The binder, a nanobody, covers a surface made mostly of loops, with a few strand and helix residues, on a VOC domain-containing protein from Actinomycetota. All structures and binding outcomes here are computed predictions, untested by experiment.

Target sequence: MTEQSVQTPIATFDLTVLDTAEPRKLAEFYCAVLGWRIEDASDDWITIRGSGGAGLAFQLAPDHVPPTWPDREVPQQSHLDLNVPNLDVGEQRVVALGARPTGIPGGDSTFRVFLDPSGHPFCLCLNAG

Starting nanobody: EVQLVESGGGVVQPGGSLRLSCAASGFTVGNANMYWYRQAAGIERELIASINHLGTIEYVKSVKGRFTISRDNSENTMYLQMNSLRAEDTGLYYCATEIVNRVYLTVEDHWGQGTLVTVSS

This is the structural model for those sequences.
Amino acid sequence: MTEQSVQTPIATFDLTVLDTAEPRKLAEFYCAVLGWRIEDASDDWITIRGSGGAGLAFQLAPDHVPPTWPDREVPQQSHLDLNVPNLDVGEQRVVALGARPTGIPGGDSTFRVFLDPSGHPFCLCLNAG
Amino acid sequence: EVQLVESGGGVVQPGGSLRLSCAASGFTVGNANMYWYRQAAGIERELIASINHLGTIEYVKSVKGRFTISRDNSENTMYLQMNSLRAEDTGLYYCATEIVNRVYLTVEDHWGQGTLVTVSS
Repeated sequence: MTEQSVQTPIATFDLTVLDTAEPRKLAEFYCAVLGWRIEDASDDWITIRGSGGAGLAFQLAPDHVPPTWPDREVPQQSHLDLNVPNLDVGEQRVVALGARPTGIPGGDSTFRVFLDPSGHPFCLCLNAG
Repeated sequence: EVQLVESGGGVVQPGGSLRLSCAASGFTVGNANMYWYRQAAGIERELIASINHLGTIEYVKSVKGRFTISRDNSENTMYLQMNSLRAEDTGLYYCATEIVNRVYLTVEDHWGQGTLVTVSS
């Protein structure tokens, strides 16, 4: 009996792209939050990357309309989850960098929702035990 | 889990005072949007006071100047000081907060069970 061959991946993951009217402002925010650095930058595109190879990029969208979450007029469709060891310290630090807290905790108190400087919702999530 | 427990309701004469408490667990009141509602018989709940996560306080006109919302983060408790009470202030008083359901990332109100305030003339 012959075993079927293992399928080779079609692609490898590179990075996630966020639309923003202000690519440099948003890139500097996430560099500060994640401890990443700008890898590539132009007027309409900036890539940031961590030492482990994970990446984000910020694509100029001059007419970007941020989600209105929790309102549904412009619904949120995707978001970043970022791990922190302490939600209170994490909140203080991202707010100092320009994030806006929403004041809406998770039902199990393990995450909080913020808006980044371009209005994308993102979560700070307590490191799971 | 998130829990809200109101206390401090009772019977008081017009012009009197009461202090309501909303003891919270499962989150930090100082980091949350917090609300007081009241419900008179036969009427829908109405928002009467709020303190948001940034500390901004708002009151409806009917209670402004008479009621004071506050919170004590060391006790994880929100308060409503009610002065110069009137017959129309009679009702069931609820504290509430907003909770995110991670499965759908929707926002739902979470309520206490309420505390009864009766202003008898």

Residues are numbered sequentially along each chain, not by an antibody scheme. Each step mutates the current lead, the best binder so far, within its binding loops CDR1, CDR2 and CDR3.

## Step 1: N31->D

N31->D in CDR1 leaves predicted affinity about the same. The asparagine only grazes the target, whereas the aspartate meets target G107 and hydrogen-bonds to S109. The pose shifts, however, and binder G26 and F27 lose their contacts, which may offset the gain. The starting design remains the current lead.

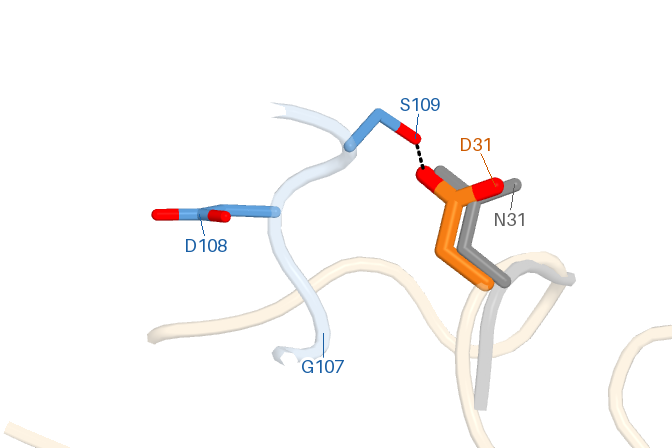
N31->D beside target G107, D108 and S109, with the old binder overlaid on the new pose, the old side chain gray, the new one orange and target residues blue. The close-ups each come from a single predicted structure, whose polar contacts are dashed; the description keeps to bonds found in a majority of the models.

## Step 2: H53->Y

H53->Y in CDR2 is predicted to strengthen binding. The histidine lies along target P101 to G103, hydrogen-bonding to the P101 backbone. In a shifted pose, the tyrosine hydrogen-bonds to target E91 and rests against G103, P105 and R112. Its longer reach probably lets it span loop and helix. Y53 is carried forward.

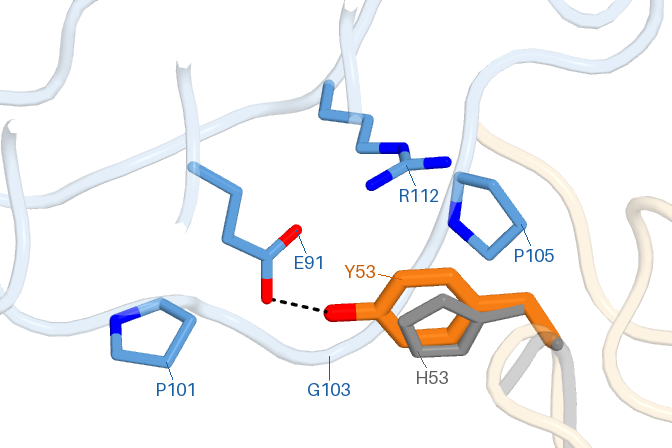
H53->Y among target E91, P101, P105 and R112, with the old binder overlaid on the new pose.

## Step 3: E98->R

With E98->R in CDR3, predicted affinity rises. The glutamate leans on target I104, while the arginine only skims I104 and P105, so direct contact does not explain the gain. Binder R102 switches its salt bridge from target D108 to D81, suggesting an indirect electrostatic effect. R98 is kept.

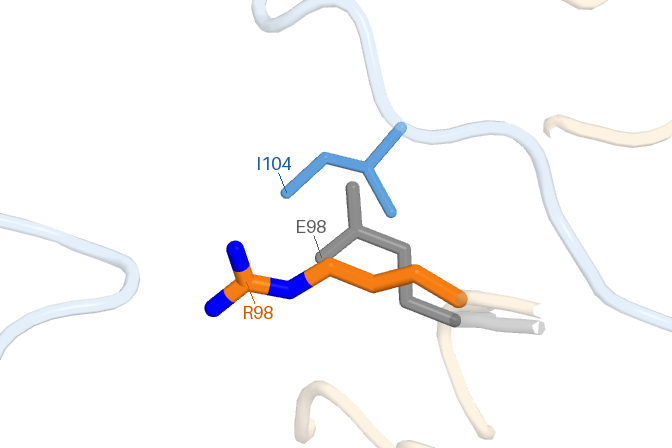
E98->R near target I104.

## Step 4: N33->A

N33->A in CDR1 is predicted to destabilize the complex severely. The asparagine hydrogen-bonds to the backbone of target G103, which a methyl side chain cannot do. The variant has no reliable pose, so an anchoring role for this bond is an inference. N33 stays.

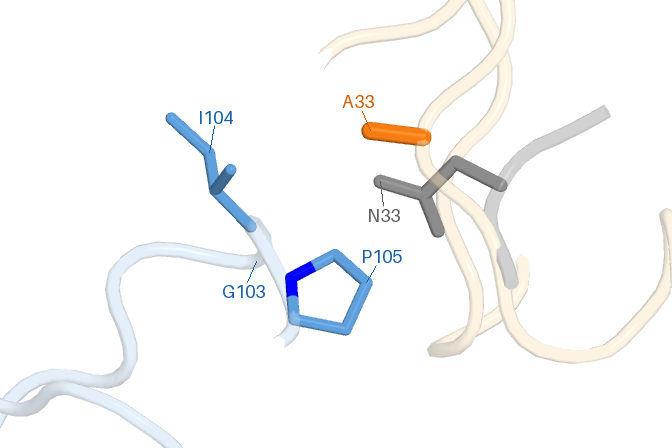
N33->A beside target G103, I104 and P105.

## Step 5: T28->V, N31->M, Y53->L

Together, T28->V and N31->M in CDR1 and Y53->L in CDR2 are expected to reduce affinity sharply. Binder T28 hardly reaches the target, but N31 and Y53 hydrogen-bond to target S109 and E91, respectively. Their nonpolar replacements presumably forfeit those bonds, although the variant cannot be placed with confidence and no single mutation can be blamed. All are discarded.

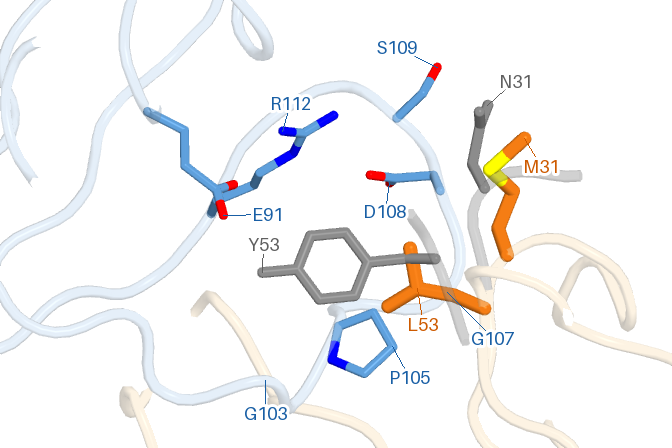
Y53->L and N31->M with target E91, P105, S109 and R112.

## Step 6: I99->T

Predicted affinity falls with I99->T in CDR3. Both residues touch target G107, but binder N31 loses its hydrogen bond to target S109. The smaller, more polar threonine may support the neighbouring loops less well. The current lead is unchanged.

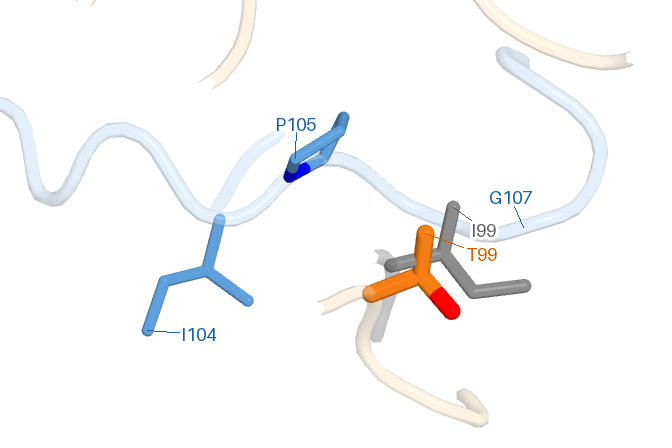
I99->T near target I104, P105 and G107.

## Step 7: L54->F, R102->N, L105->F

The variant with L54->F in CDR2 and R102->N and L105->F in CDR3 is predicted to bind far more weakly. In the current lead, L54 is peripheral, R102 pairs with target D81, and L105 nestles against target W69 and H79. Lost charge or added bulk could be responsible, but the mutations are confounded and the new pose is uncertain. None is kept.

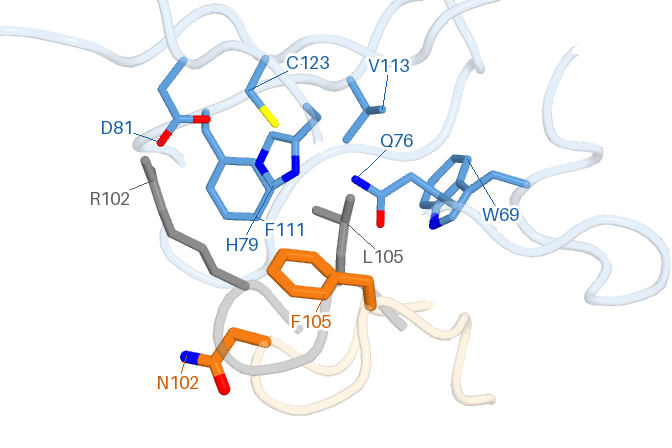
L105->F and R102->N, overlaid on the earlier pose, with target W69, H79, D81 and F111.

## Step 8: L105->M

L105->M in CDR3 makes little difference to predicted affinity. Methionine preserves the backbone hydrogen bond to target W69 and the contact with H79, while giving up packing against W69. A flexible hydrophobic chain of similar size seems an adequate substitute, but L105 stays.

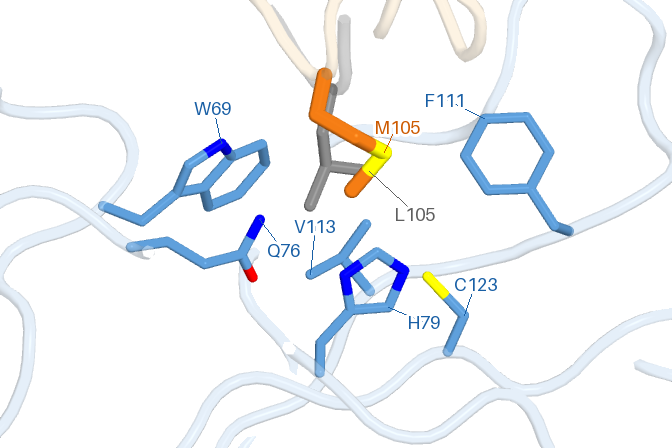
L105->M among target W69, H79, V113 and C123.

## Step 9: Y53->H, R98->E, V100->A

Combining the reversions Y53->H and R98->E with V100->A in CDR3 is predicted to weaken binding. Position 53 loses its bond to target E91, and CDR1 returns toward its starting contacts. Alanine retains the valine's backbone hydrogen bonds to target P105 and G107 but loses its packing against I104, P105 and V113. Because earlier gains are also undone, the cost of V100->A alone is unknown. The set is dropped.

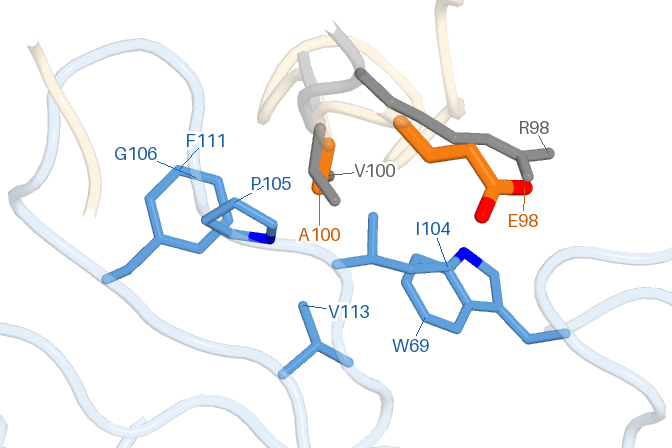
V100->A and R98->E with target W69, I104, P105, F111 and V113.

## Step 10: Y53->Q

Predicted affinity falls steeply with Y53->Q, and no dependable pose emerges. Glutamine could in principle hydrogen-bond to target E91, but it lacks the broad ring that lies against G103, P105 and R112. Polarity alone appears insufficient, and Y53 is retained.

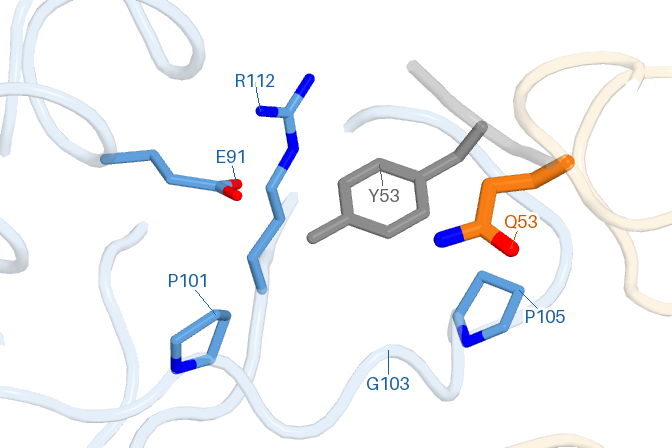
Y53->Q among target E91, G103, P105 and R112.

## Step 11: R102->K

R102->K in CDR3 is expected to leave affinity essentially unchanged. Lysine keeps the contact with target F111 and forms a salt bridge with D108 in place of D81. Either acidic partner apparently serves a long, positive side chain. The current lead keeps R102.

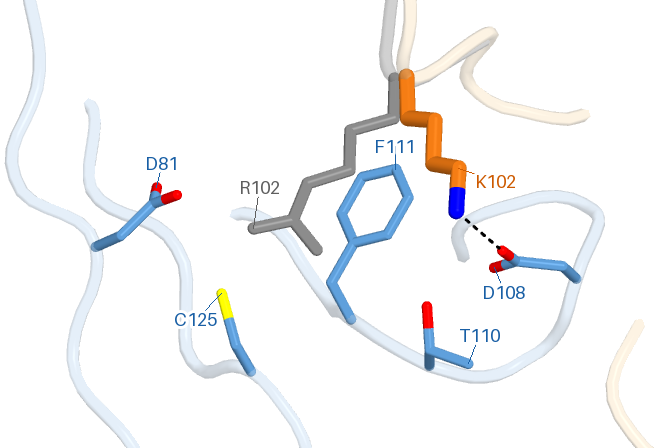
R102->K with target D81, D108 and F111.

## Step 12: F27->T, N33->I, V100->Y

F27->T and N33->I in CDR1, joined by V100->Y in CDR3, are predicted to destabilize the complex greatly. Binder F27 is marginal to the interface, but isoleucine cannot reproduce the side-chain bond from N33 to target G103. Tyrosine may also crowd the space that valine fills among target W69, I104, F111 and V113. Without a trustworthy pose or separate mutations, both explanations remain tentative. The variant is rejected.

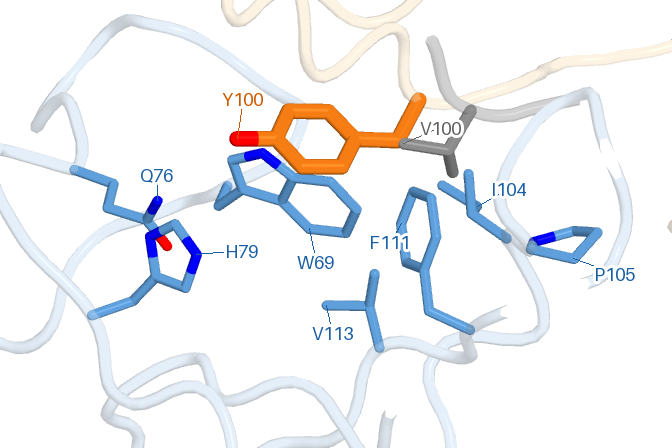
V100->Y among target W69, I104, F111 and V113.

## Step 13: I99->F

I99->F in CDR3 is expected to enhance affinity. Phenylalanine touches target G107 just as isoleucine does, so the contacts offer no clear explanation. Taken with the threonine result, this suggests that a larger nonpolar surface fits better against the backbone exposed at this glycine. F99 joins the current lead.

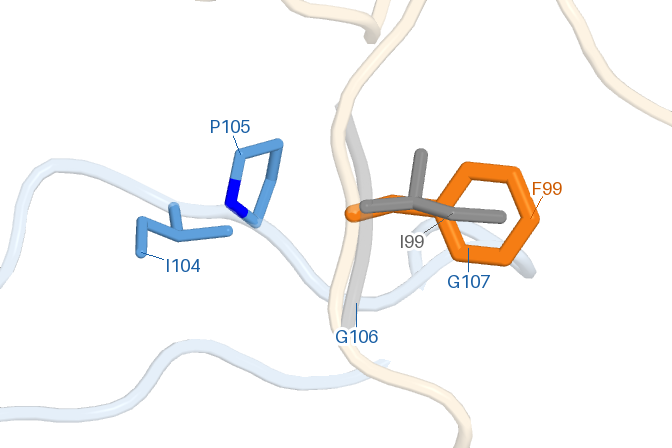
I99->F beside target I104, P105, G106 and G107.

## Step 14: N101->T, Y104->G, T106->S

The CDR3 mutations N101->T, Y104->G and T106->S are together predicted to stabilize the complex. None of the original residues has a persistent target contact. Afterwards, T101 just brushes target F111, G104 grazes target Q76, and S106 remains unengaged. Binder L105 now reaches target C123, perhaps because the loop settles differently. All three are carried forward, with the credit undivided.

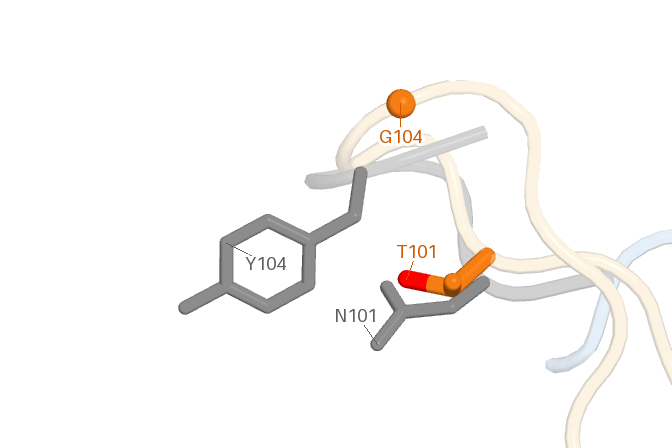
N101->T and Y104->G, with no target residue close enough to be drawn.

## Step 15: Y53->N

With Y53->N, the nanobody is predicted to bind much more weakly. Asparagine holds on to target P105 alone, losing the hydrogen bond to E91 and the contacts with G103 and R112. It is probably too short to bridge this site, and tyrosine stays.

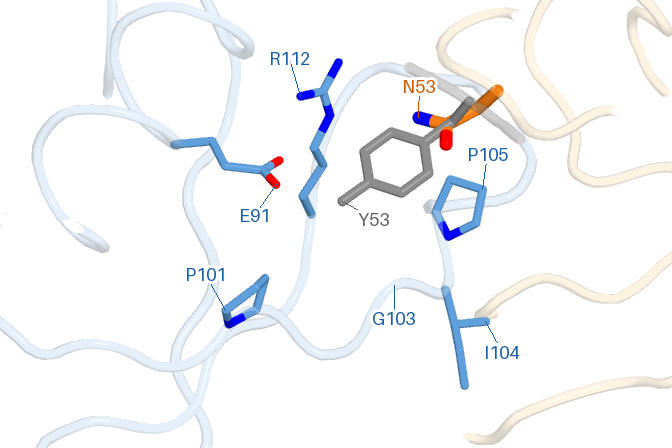
Y53->N among target E91, G103, P105 and R112.

## Step 16: F27->Y, N31->Y, G104->R

Predicted affinity falls when F27->Y and N31->Y in CDR1 accompany G104->R in CDR3. Position 31 still rests on target S109, while positions 27 and 104 remain at the fringe of target G107 and Q76. These contacts do not account for the loss, though added bulk or reduced loop flexibility might. The mutations are not kept.

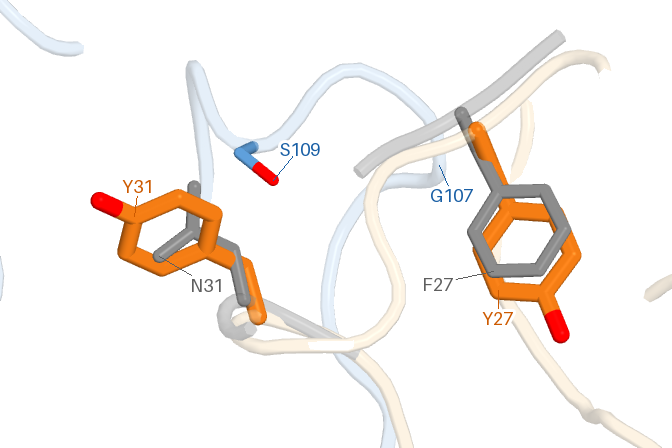
N31->Y and F27->Y near target G107 and S109.

## Step 17: L105->V

L105->V in CDR3 is expected to reduce affinity. Valine maintains the backbone hydrogen bond and packing with target W69 but no longer reaches H79, V113 or C123. Since methionine is tolerated in an earlier lead, side-chain length is the likely issue. L105 is retained.

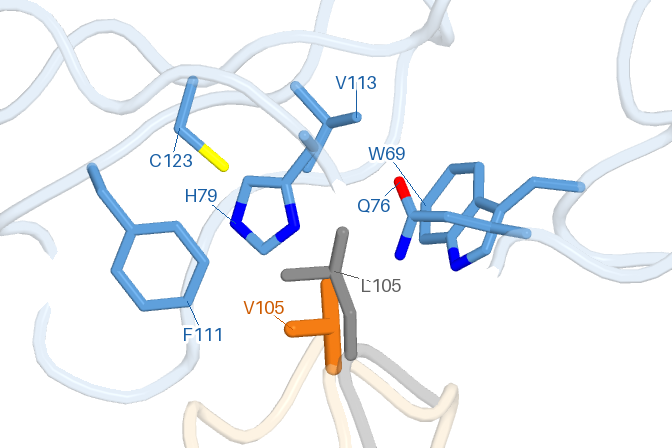
L105->V among target W69, H79, V113 and C123.

## The resulting design

The best design comes from step 14 and carries H53->Y, E98->R, I99->F, N101->T, Y104->G and T106->S. It is predicted to bind far more tightly than the starting nanobody, although confidence in its modelled interface is only moderate.

Final sequence: EVQLVESGGGVVQPGGSLRLSCAASGFTVGNANMYWYRQAAGIERELIASINYLGTIEYVKSVKGRFTISRDNSENTMYLQMNSLRAEDTGLYYCATRFVTRVGLSVEDHWGQGTLVTVSS

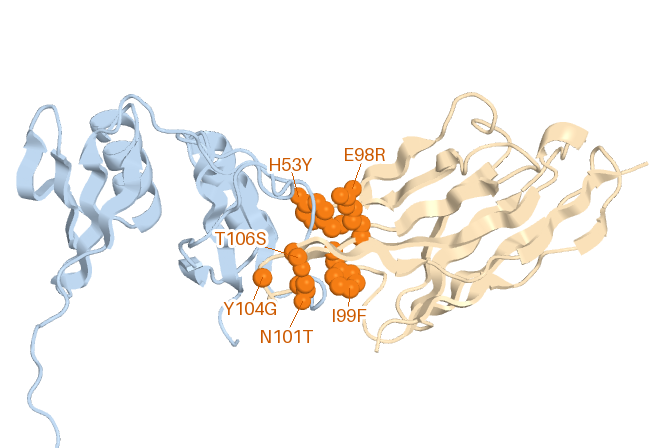
The whole final complex, with the target pale blue, the binder pale orange and the side chains that differ from the start as orange spheres.

Against this target, the predictions favor a hydrophobic CDR3 surface. Binder V100 sits among target W69, I104, F111 and V113 and pairs its backbone with target P105 and G107, while binder V107 covers target W69, P70 and I104. Binder position 105 suits leucine or methionine, 99 suits phenylalanine, 102 accepts arginine or lysine, and 98 prefers arginine to glutamate. Outside CDR3, the predictions favor tyrosine at 53, reaching target E91, and asparagine at 33, bonded to the target G103 backbone.

They argue against small or nonaromatic polar residues at 53, alanine at 33, threonine at 99 and a shortened chain at 105. Aromatic residues at 100 and 105 also warrant caution, though that evidence comes only from combined mutations.